The target is a death-on-curing family toxin from a type II toxin-antitoxin system of Paracoccaceae, possibly a single domain of it. The site spans a loop, neighboring helices and a strand near the C-terminus, and the binder is an antibody Fv.

Target sequence: MILPDAATLRIFHDAQLKRFGGAPGLRDPGLLEAAVGRVHSALAYVEMDAVEAAAMLCHAVLKNHAFVDGNKRTAYGALVMVLAGNGLRLKAGDMEIADMILTAAGSQDGHDVIADWLRPRVDAR

Starting Fv: VH: EVQLVESGGGLVQPGGSLRLSCAASEFRIYIYIMSWVRQAPGKGLEWVSVISSSDSTNYADSVKGRFTISRDSSKNTLYLQMNSLRAEDTAVYYCARFRLFKGFAYWGQGTLVTVSS VL: DIQMTQPPSPLFASVGDRVTITCRASQSIGDLLAWYQQKPGKAPKLLIYKASNLQSGVPSRFSGSGSETEFTLTISSLQPDDFATYYCQQQYRGRYTFGQGTKVEIK

Modelled complex:
């Protein structure tokens, strides 16, 4: 399983804010590390496919809310990085993606919401 | 509707070989973890093998070295190659799709393998 | 491999009874346990996942509890449709071993 690290997510976040705006800053570096660490820890105990890993990381970034701004954009970036790194490509429009992210951010079962949304929308690269 | 259809079962002599197929429809098999589970007549369920989305495999000790799980993404089909068959391999063989934390929510109908002289 | 132990079959019960089926793991599996129902000639049906979560479409009279090594499936008021065999299954580290099953039969 190929996953981005916290440093990669931070670089992505900073680039997104520079290009598209928003208040900069990482409120809690430990919360970002914890989001990435959650997926790594789970892989030690359970099998998951690349869609499930992407969904888990995306939801962890959303819930941990480590940045001042750009948490949703960074969570989406994390999702795409996991899919791409594991041979998959997301086929969806920007508005669909934004709606899914908003729904998942408000859900306790956000991992399942994201994974179920992804499966009909991914294919091989 | 998601469907899994097993085939290739039949009567085979001890020491023989058989290849089972599981055709998947309404989903792409290569993005899921897939498994074989068997049930001897009148007995309980026995997990046989699993293949990850990265083609990493795992086997029950009772079949390790004799059985090989594989898939063909272009045919959307899961396989179980069974070699050096024994009488205790007689069972209905199911293919099943795994979901993280949920286990096996989708199963095929099963295909019967009988190993007898 | 992690061994999963269920009580001996059959378990006799009457319609309306509260039925409890136990499952014990030979080592801790956290909450990585599923329960399945199976009727003769049919594939197993998932009832409970992650020890206590009810699968979609499963009646609310089914519930699961436990963690680590001791797990319980409960049917709060047995219905005629519930006479079947019940299996627990662990999902720890990519090995998916089942208990031997517990058949619930009419008393």
């Amino acid at each position: 399983m190929i996953l981005p690290d916290a440093a990669t997510l931070r670089i992505f976040h900073d680039a997104q804010l520079k290009r598209f705006g928003g208040a900069p800053g990482l409120r809690d570096p430990g919360l970002l590390e914890a989001a990435v660490g959650r997926v790594h820890s789970a892989l030690a105990y359970v099998e998951m496919d690349a869609v499930e890993a992407a969904a888990m990381l995306c939801h962890a970034v959303l819930k941990n809310h480590a940045f001042v701004d750009g948490n949703k954009r960074t969570a989406y970036g994390a999702l795409v990085m996991v899919l791409a790194g594991n041979g998959l490509r997301l086929k969806a429009g920007d508005m669909e993606i934004a709606d899914m992210i908003l729904t998942a951010a408000g859900s306790q079962d956000g991992h399942d919401v994201i994974a179920d949304w992804l499966r009909p929308r991914v294919d091989a690269r | 509707e998601v469907q899994l259809v097993e085939s290739g079962g039949g009567l085979v002599q001890p020491g023989g070989s058989l290849r089972l197929s599981c055709a998947a429809s309404e989903f792409r098999i290569y993005i899921y973890i897939m498994s074989w589970v068997r049930q001897a007549p009148g007995k309980g369920l026995e997990w046989v093998s699993v293949i990850s989305s990265s083609d990493s495999t795992n086997y029950a000790d009772s079949v390790k070295g004799r059985f090989t799980i594989s898939r063909d993404s272009s045919k959307n089909t899961l396989y179980l190659q069974m070699n050096s068959l024994r009488a205790e391999d007689t069972a209905v063989y199911y293919c099943a799709r795994f979901r993280l934390f949920k286990g096996f929510a989708y199963w095929g109908q099963g295909t019967l393998v009988t190993v007898s002289s | 491999d992690i061994q999963m132990t269920q009580p001996p079959s059959p378990l006799f019960a009457s319609v309306g009874d509260r039925v409890t089926i136990t499952c014990r793991a030979s080592q801790s599996i956290g909450d990585l346990l599923a329960w399945y129902q199976q009727k003769p000639g049919k594939a197993p049906k998932l009832l409970i996942y992650k020890a206590s979560n009810l699968q979609s479409g499963v009646p609310s009279r089914f519930s699961g509890s436990g963690s680590e090594t001791e797990f319980t499936l409960t049917i709060s008021s047995l219905q005629p449709d519930d006479f079947a065999t019940y299996y627990c299954q662990q999902q720890y580290r990519g090995r998916y071993t089942f208990g031997q099953g517990t058949k619930v039969e009419i008393k």

H: and L: mark heavy- and light-chain residues, numbered sequentially along each chain rather than by an antibody scheme; unprefixed residues belong to the target. All structures and binding outcomes here are predictions, with no experiment behind them. Each mutant is made from and compared with the parent sequence, meaning the best design so far.

The predicted effect of H:Tyr32 to Phe with L:Arg93 to Asn is strongly unfavorable. In the parent, H:Tyr32 rests against Arg119, while L:Arg93 hydrogen-bonds to the backbone of Ala44 and Tyr45. The mutant cannot be placed reliably on the target, so neither mutation can be singled out.

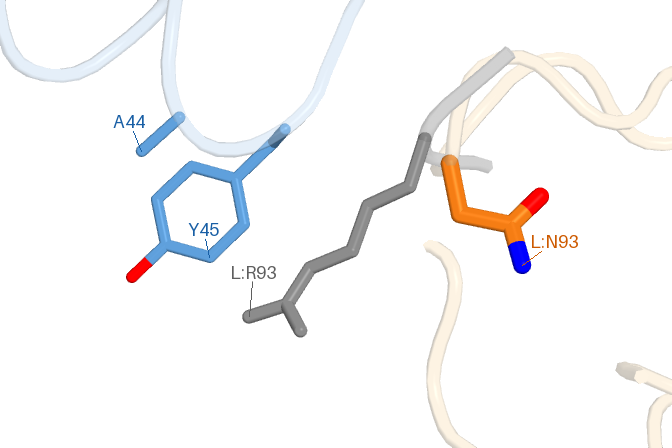
L:Arg93 to Asn beside Ala44 and Tyr45, with the old side chain gray, the new one orange and target residues blue. Each close-up shows one of several predicted models, with close polar atoms joined by dashes; the description keeps to bonds found in a majority of the models.

The mutant combining H:Tyr30 to Phe, H:Tyr32 to Val, H:Leu100 to Asn and L:Tyr96 to His is predicted to be a much weaker binder. It has no dependable pose. Possible costs include the H:Tyr30 hydrogen bond to the Ala124 backbone, and a polar amide replacing leucine against Val46 and Met48.

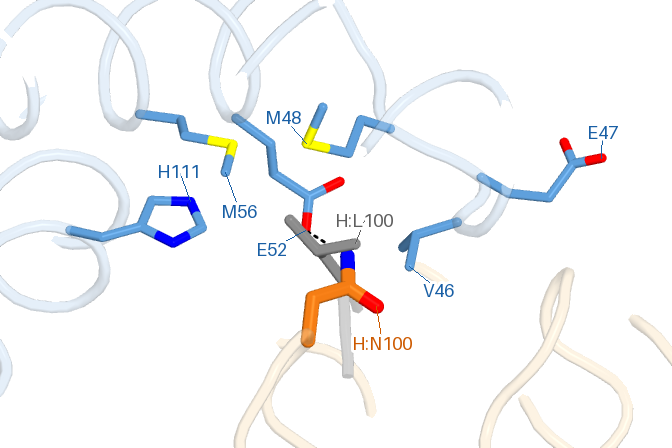
H:Leu100 to Asn, with Val46, Met48, Glu52 and His111.

With H:Ile33 to Val and H:Leu100 to Ala in place, the modelled target is engaged about as well as by the parent, which stays. H:Val33 keeps Glu47 but leaves Met48 and Asp49. H:Ala100 gives up Val46 and His111 but retains Met48 and a backbone hydrogen bond to Glu52, suggesting that leucine's bulk is dispensable.

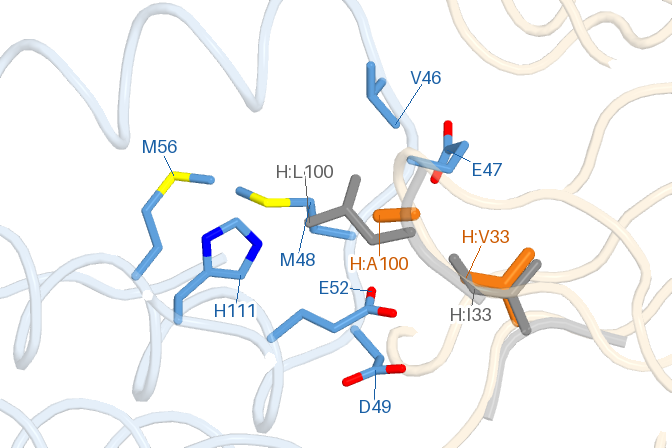
H:Leu100 to Ala and H:Ile33 to Val, with Val46 to Asp49, Glu52 and His111.

When H:Ile33 to Val and H:Ser54 to Met are introduced, the computed complex is far weaker. No convincing pose emerges. H:Ser54 has no stable contact to lose and the valine is tolerated in the preceding mutant, so the contacts offer no explanation.

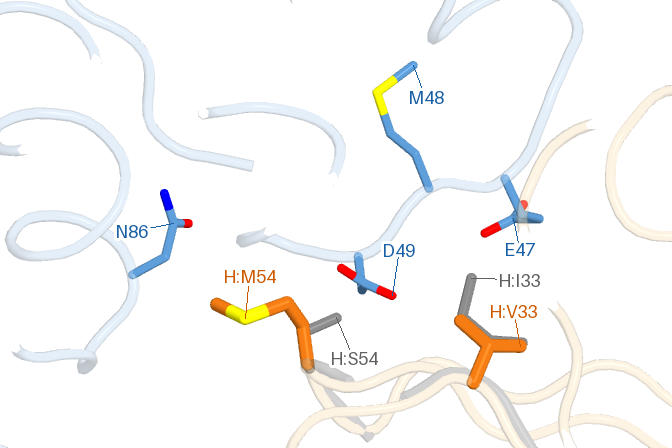
H:Ile33 to Val and H:Ser54 to Met, laid onto the earlier design's pose, with Glu47, Met48, Asp49 and Asn86.

H:Arg28 to Asn with L:Gly94 to Asp is predicted to reduce affinity sharply. The original residues only graze the target, H:Arg28 at Val122 and Asp123, and L:Gly94 at Glu47. The mutant's placement is uncertain, but removing a positive charge and adding a negative one near acidic residues is plausibly costly.

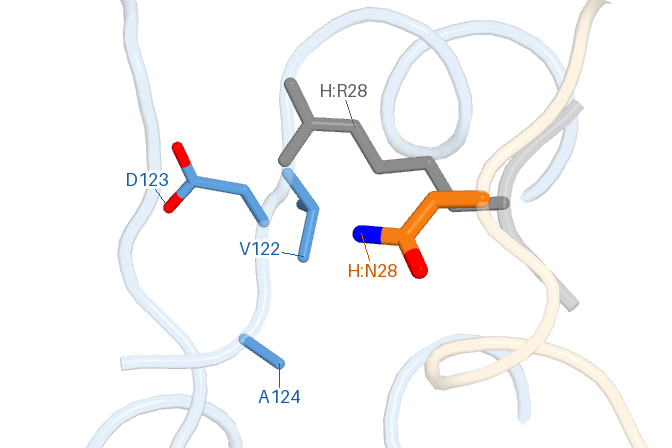
H:Arg28 to Asn, with Val122, Asp123 and Ala124.

For H:Leu100 to Ala with L:Gly94 to Lys, the computed effect on binding is favorable, and this mutant becomes the parent sequence. H:Ala100 sits against Met48 and Glu52. Where glycine hardly reaches the target, L:Lys94 lies along Val46 and Glu47, hydrogen-bonds to the Leu43 backbone and pairs backbone to backbone with Tyr45. This new grip probably outweighs the lost contacts of H:Ile31 with Arg119 and L:Arg93 with Ala44.

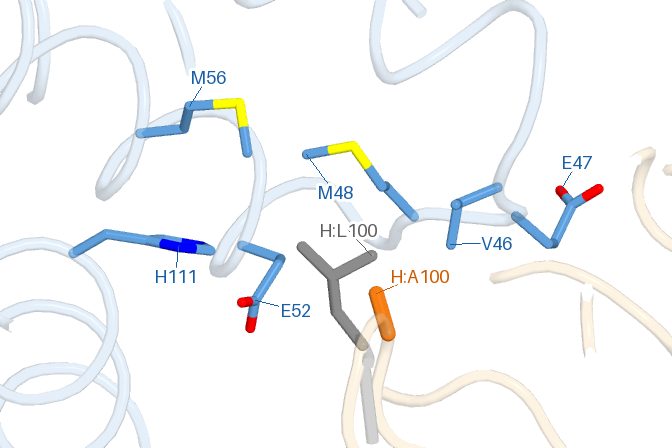
H:Leu100 to Ala, with Val46, Met48, Glu52 and His111.

The H:Ser54 to Met, H:Ser56 to Arg mutant is a stronger binder in the prediction and is carried forward. Neither serine has a lasting contact, whereas H:Met54 reaches Asn86 and H:Arg56 brushes Met1, Glu47 and Met48. H:Ile31 also regains Arg119, though it leaves Val122. Longer side chains may widen the interface here, but the earlier setback with H:Met54 shows that context matters.

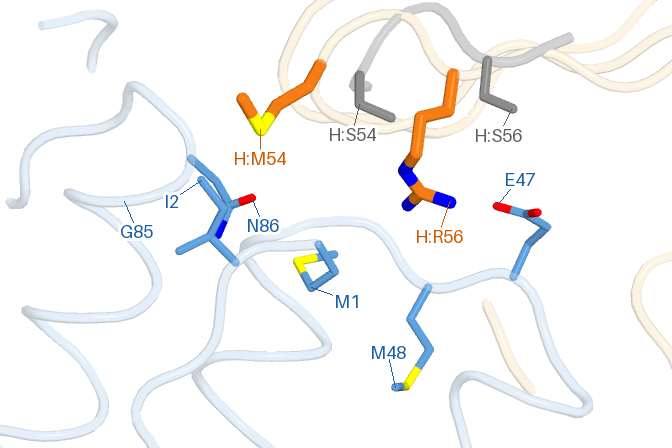
H:Ser54 to Met and H:Ser56 to Arg, with Met1, Glu47, Met48 and Asn86.

With H:Ser52 to Gly and H:Ala105 to Asp in place, the target is predicted to be engaged better, and both mutations join the parent sequence. Position H:52 loses a hydrogen bond to Glu47, and H:105 has no steady contact before or after. The contacts do not account for the gain.

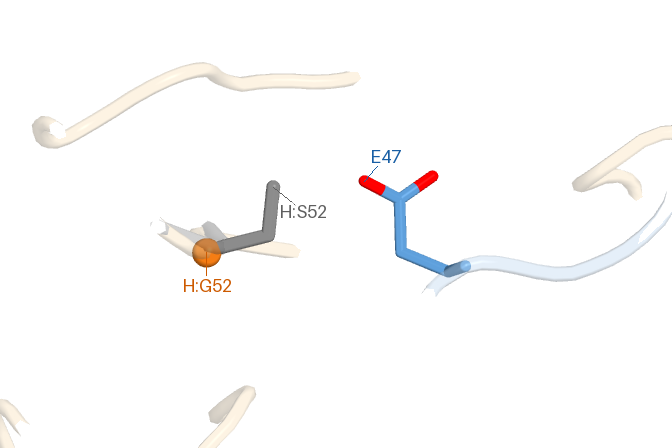
H:Ser52 to Gly, with Glu47.

When H:Tyr30 to Arg, H:Ile31 to Val, H:Ile33 to Val and L:Tyr96 to Lys are introduced, the modelled complex is weaker. H:Arg30 keeps touching Ala124 but loses the hydrogen bond and the Leu88 contact. H:Val31 trades Leu88 for Val122, H:Val33 leaves Met48, and L:Lys96 only skims Tyr45 and Glu47. With both H:30 and H:31 withdrawn from Leu88, thinner hydrophobic packing is a possible cause.

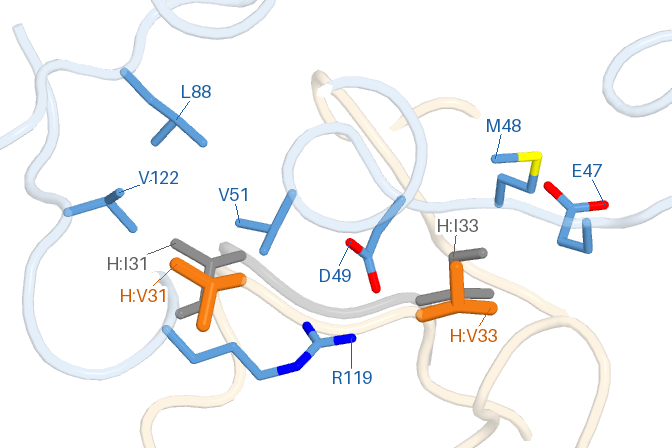
H:Ile31 to Val and H:Ile33 to Val, with Glu47 to Asp49, Leu88, Arg119 and Val122.

Together, H:Ile33 to Tyr, H:Met54 to Thr, H:Ala100 to Trp and L:Lys94 to Arg are expected to lower affinity greatly. H:Trp100 reaches Ala42, Val46 and Met56, L:Arg94 adds a salt bridge to Glu47, and H:Tyr33 keeps the same neighbors. However, H:Thr54 loses Asn86, H:Arg99 loses its salt bridge to Glu52, and H:Phe101 leaves Val46. The bulkier residues may displace useful contacts as they make their own.

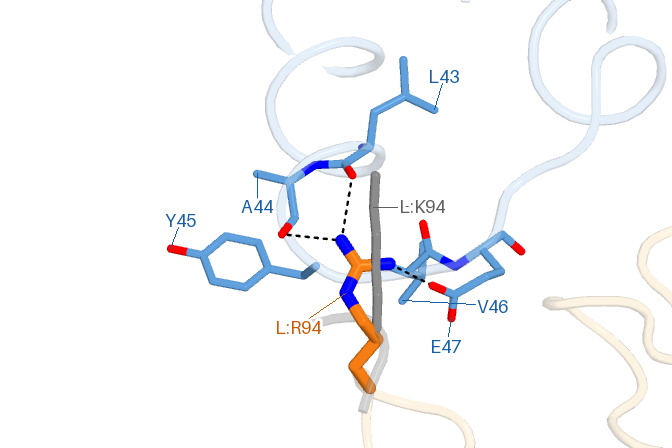
L:Lys94 to Arg, with Leu43 to Glu47.

The predicted effect of H:Tyr30 to Ile, H:Ile33 to Val, H:Asn58 to Arg and L:Arg93 to Asn is favorable, making this the new parent sequence. H:Arg58 forms a salt bridge with Glu47 where asparagine has no firm contact. The other mutations shed packing: H:Ile30 only grazes Asp123 and Ala124, H:Val33 leaves Met48, and L:Asn93 keeps just its backbone bond to Tyr45. The salt bridge is the likeliest source of the gain, though it is not tested alone.

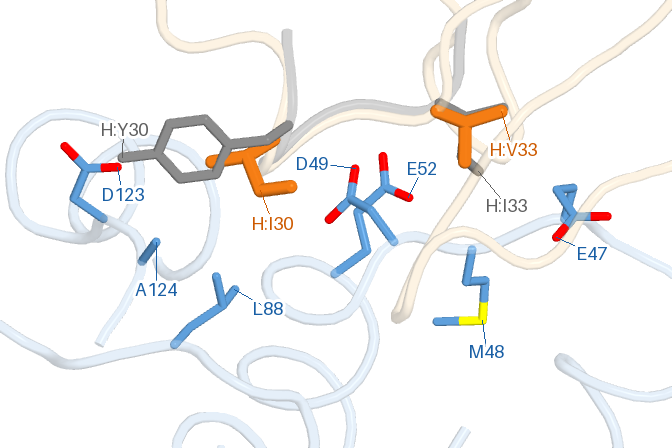
H:Ile33 to Val and H:Tyr30 to Ile, with Glu47 to Asp49, Leu88, Asp123 and Ala124.

The mutant carrying H:Arg58 to Ser, H:Arg99 to Lys, H:Ala100 to Asn and L:Asn93 to Ala is a far weaker binder by computation. It finds no reliable pose. It removes the arginine paired with Glu47 and the one bridging Glu52 and Asp116. Lysine keeps the charge at H:99 but may not span both carboxylates as a guanidinium group can.

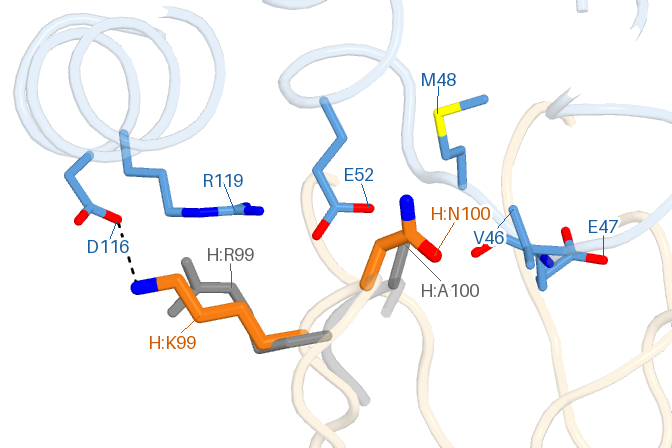
H:Ala100 to Asn and H:Arg99 to Lys, with Met48, Glu52, Asp116 and Arg119.

With H:Ile31 to His and H:Phe101 to Trp in place, predicted engagement of the target is much worse. H:His31 gains a hydrogen bond to the Val122 backbone but no longer packs against Arg119, and H:Trp101 adds Met48 to its neighbors. Meanwhile L:Asn93 and L:Lys94 both lose their backbone bonds to Tyr45, suggesting that the larger rings shift the Fv off its light-chain anchor.

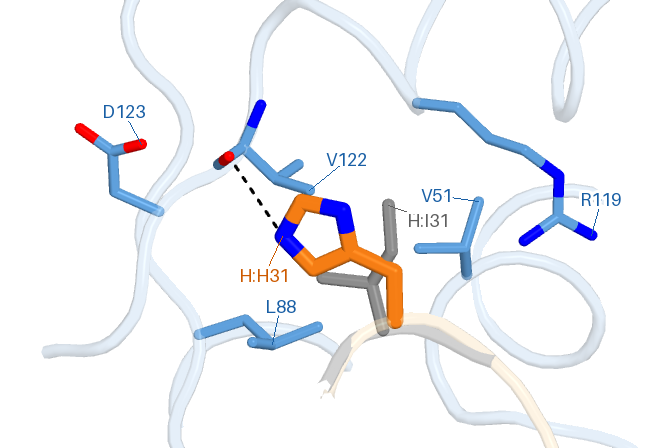
H:Ile31 to His, with Leu88, Arg119 and Val122.

When L:Asn93 to Phe and L:Lys94 to Asp are introduced, the predicted complex is much weaker. L:Phe93 keeps the backbone bond and adds packing against Tyr45, but L:Asp94 holds none of lysine's contacts from Leu43 to Glu47. A short, acidic side chain probably lacks the reach and is repelled by Glu47.

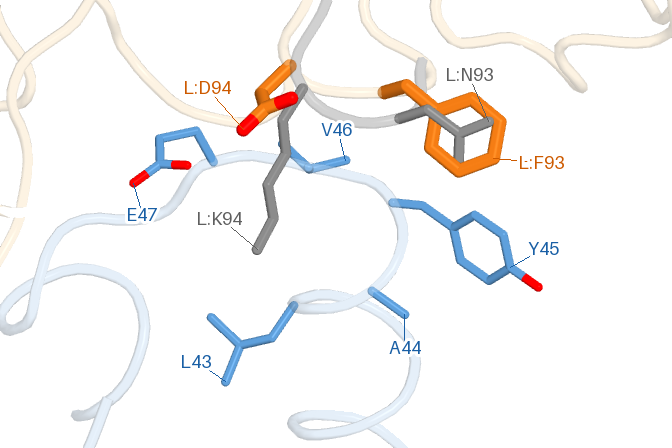
L:Lys94 to Asp and L:Asn93 to Phe, with Leu43 to Glu47.

L:Leu54 to Ile with L:Lys94 to Gly is predicted to reduce affinity. Position L:54 makes no steady contact either way, while L:Gly94 loses lysine's hydrogen bonds and packing and merely brushes Tyr45. This is the clearest indication that the lysine itself contributes.

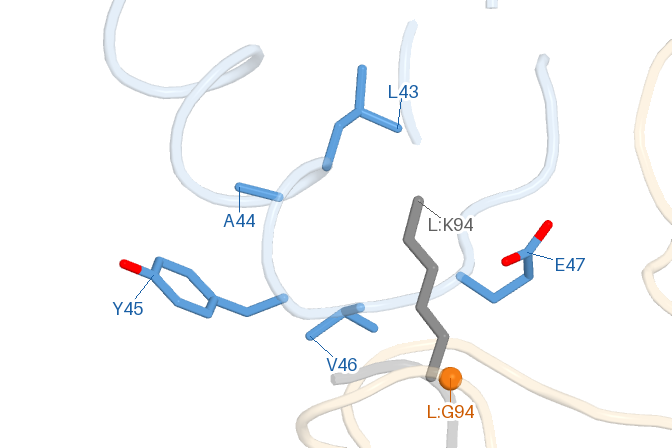
L:Lys94 to Gly, with Leu43 to Glu47.

For H:Ile30 to Leu, H:Tyr32 to Phe, H:Arg58 to Ser and L:Leu32 to Phe, the computed effect on binding is strongly unfavorable. H:Leu30 settles against Ala124, H:Phe32 still meets Arg119, and H:Arg28 gains hydrogen bonds to the target backbone. But H:Ser58 loses the Glu47 salt bridge, L:Phe32 loses Val46, and the light chain's backbone bonds to Tyr45 disappear. These losses along one loop probably dominate.

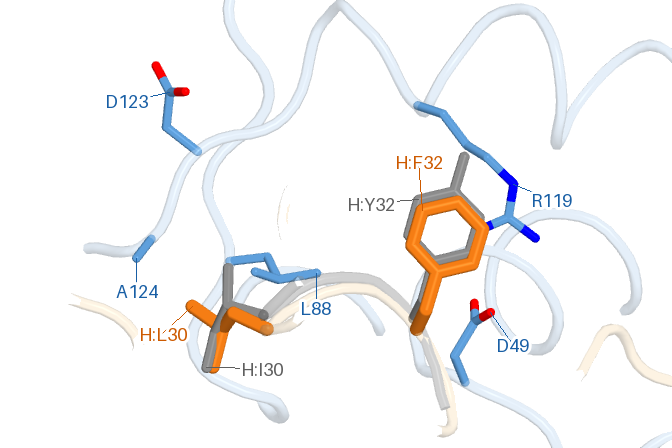
H:Tyr32 to Phe and H:Ile30 to Leu, with Leu88, Arg119 and Ala124.

The best design overall is the parent sequence that gains H:Arg58. It is predicted to bind far better than the starting Fv, with a confidently modelled interface. It differs from the start by H:Ile30, H:Val33, H:Gly52, H:Met54, H:Arg56, H:Arg58, H:Ala100, H:Asp105, L:Asn93 and L:Lys94.

Final Fv: VH: EVQLVESGGGLVQPGGSLRLSCAASEFRIIIYVMSWVRQAPGKGLEWVSVIGSMDRTRYADSVKGRFTISRDSSKNTLYLQMNSLRAEDTAVYYCARFRAFKGFDYWGQGTLVTVSS VL: DIQMTQPPSPLFASVGDRVTITCRASQSIGDLLAWYQQKPGKAPKLLIYKASNLQSGVPSRFSGSGSETEFTLTISSLQPDDFATYYCQQQYNKRYTFGQGTKVEIK

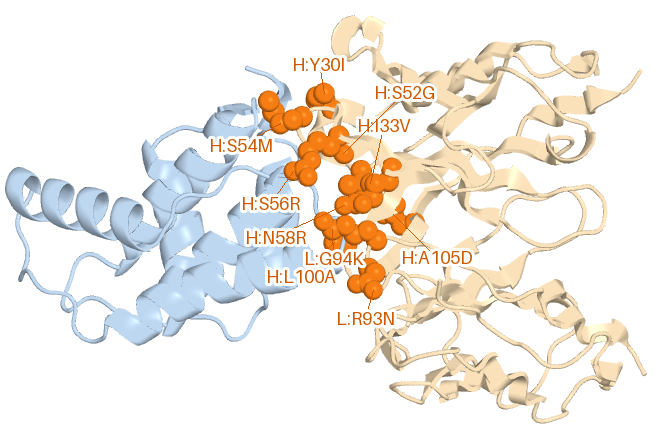
The whole final complex, with the target pale blue, the binder pale orange and side chains that differ from the start as orange spheres.

The predictions favor a firm hold on the target from Leu43 to Glu47. This comes from lysine at L:94, backbone hydrogen bonds from L:93 and L:94 to Tyr45, and L:Leu32 against Val46. They also favor long, basic side chains facing the acidic residues: H:Arg58 at Glu47, H:Arg99 at Glu52 and Asp116, and H:Arg28 at Asp123.

The favored packing uses a small residue at H:100 against Met48, valine or isoleucine at H:33, and H:Phe101 against Val46, Met56 and His111. H:Ile31 covers Leu88, Arg119 and Val122, with H:Tyr32 beside Arg119 and H:Met54 at Asn86.

Designs are predicted to fare poorly with aspartate or glycine at L:94, serine at H:58, asparagine at H:100, tryptophan at H:100 or H:101, or a replacement for H:Tyr32. Each of these is seen only alongside other mutations, so the individual costs remain uncertain. Extra contacts are not favored when they come at the expense of the Tyr45 backbone bonds or the salt bridges.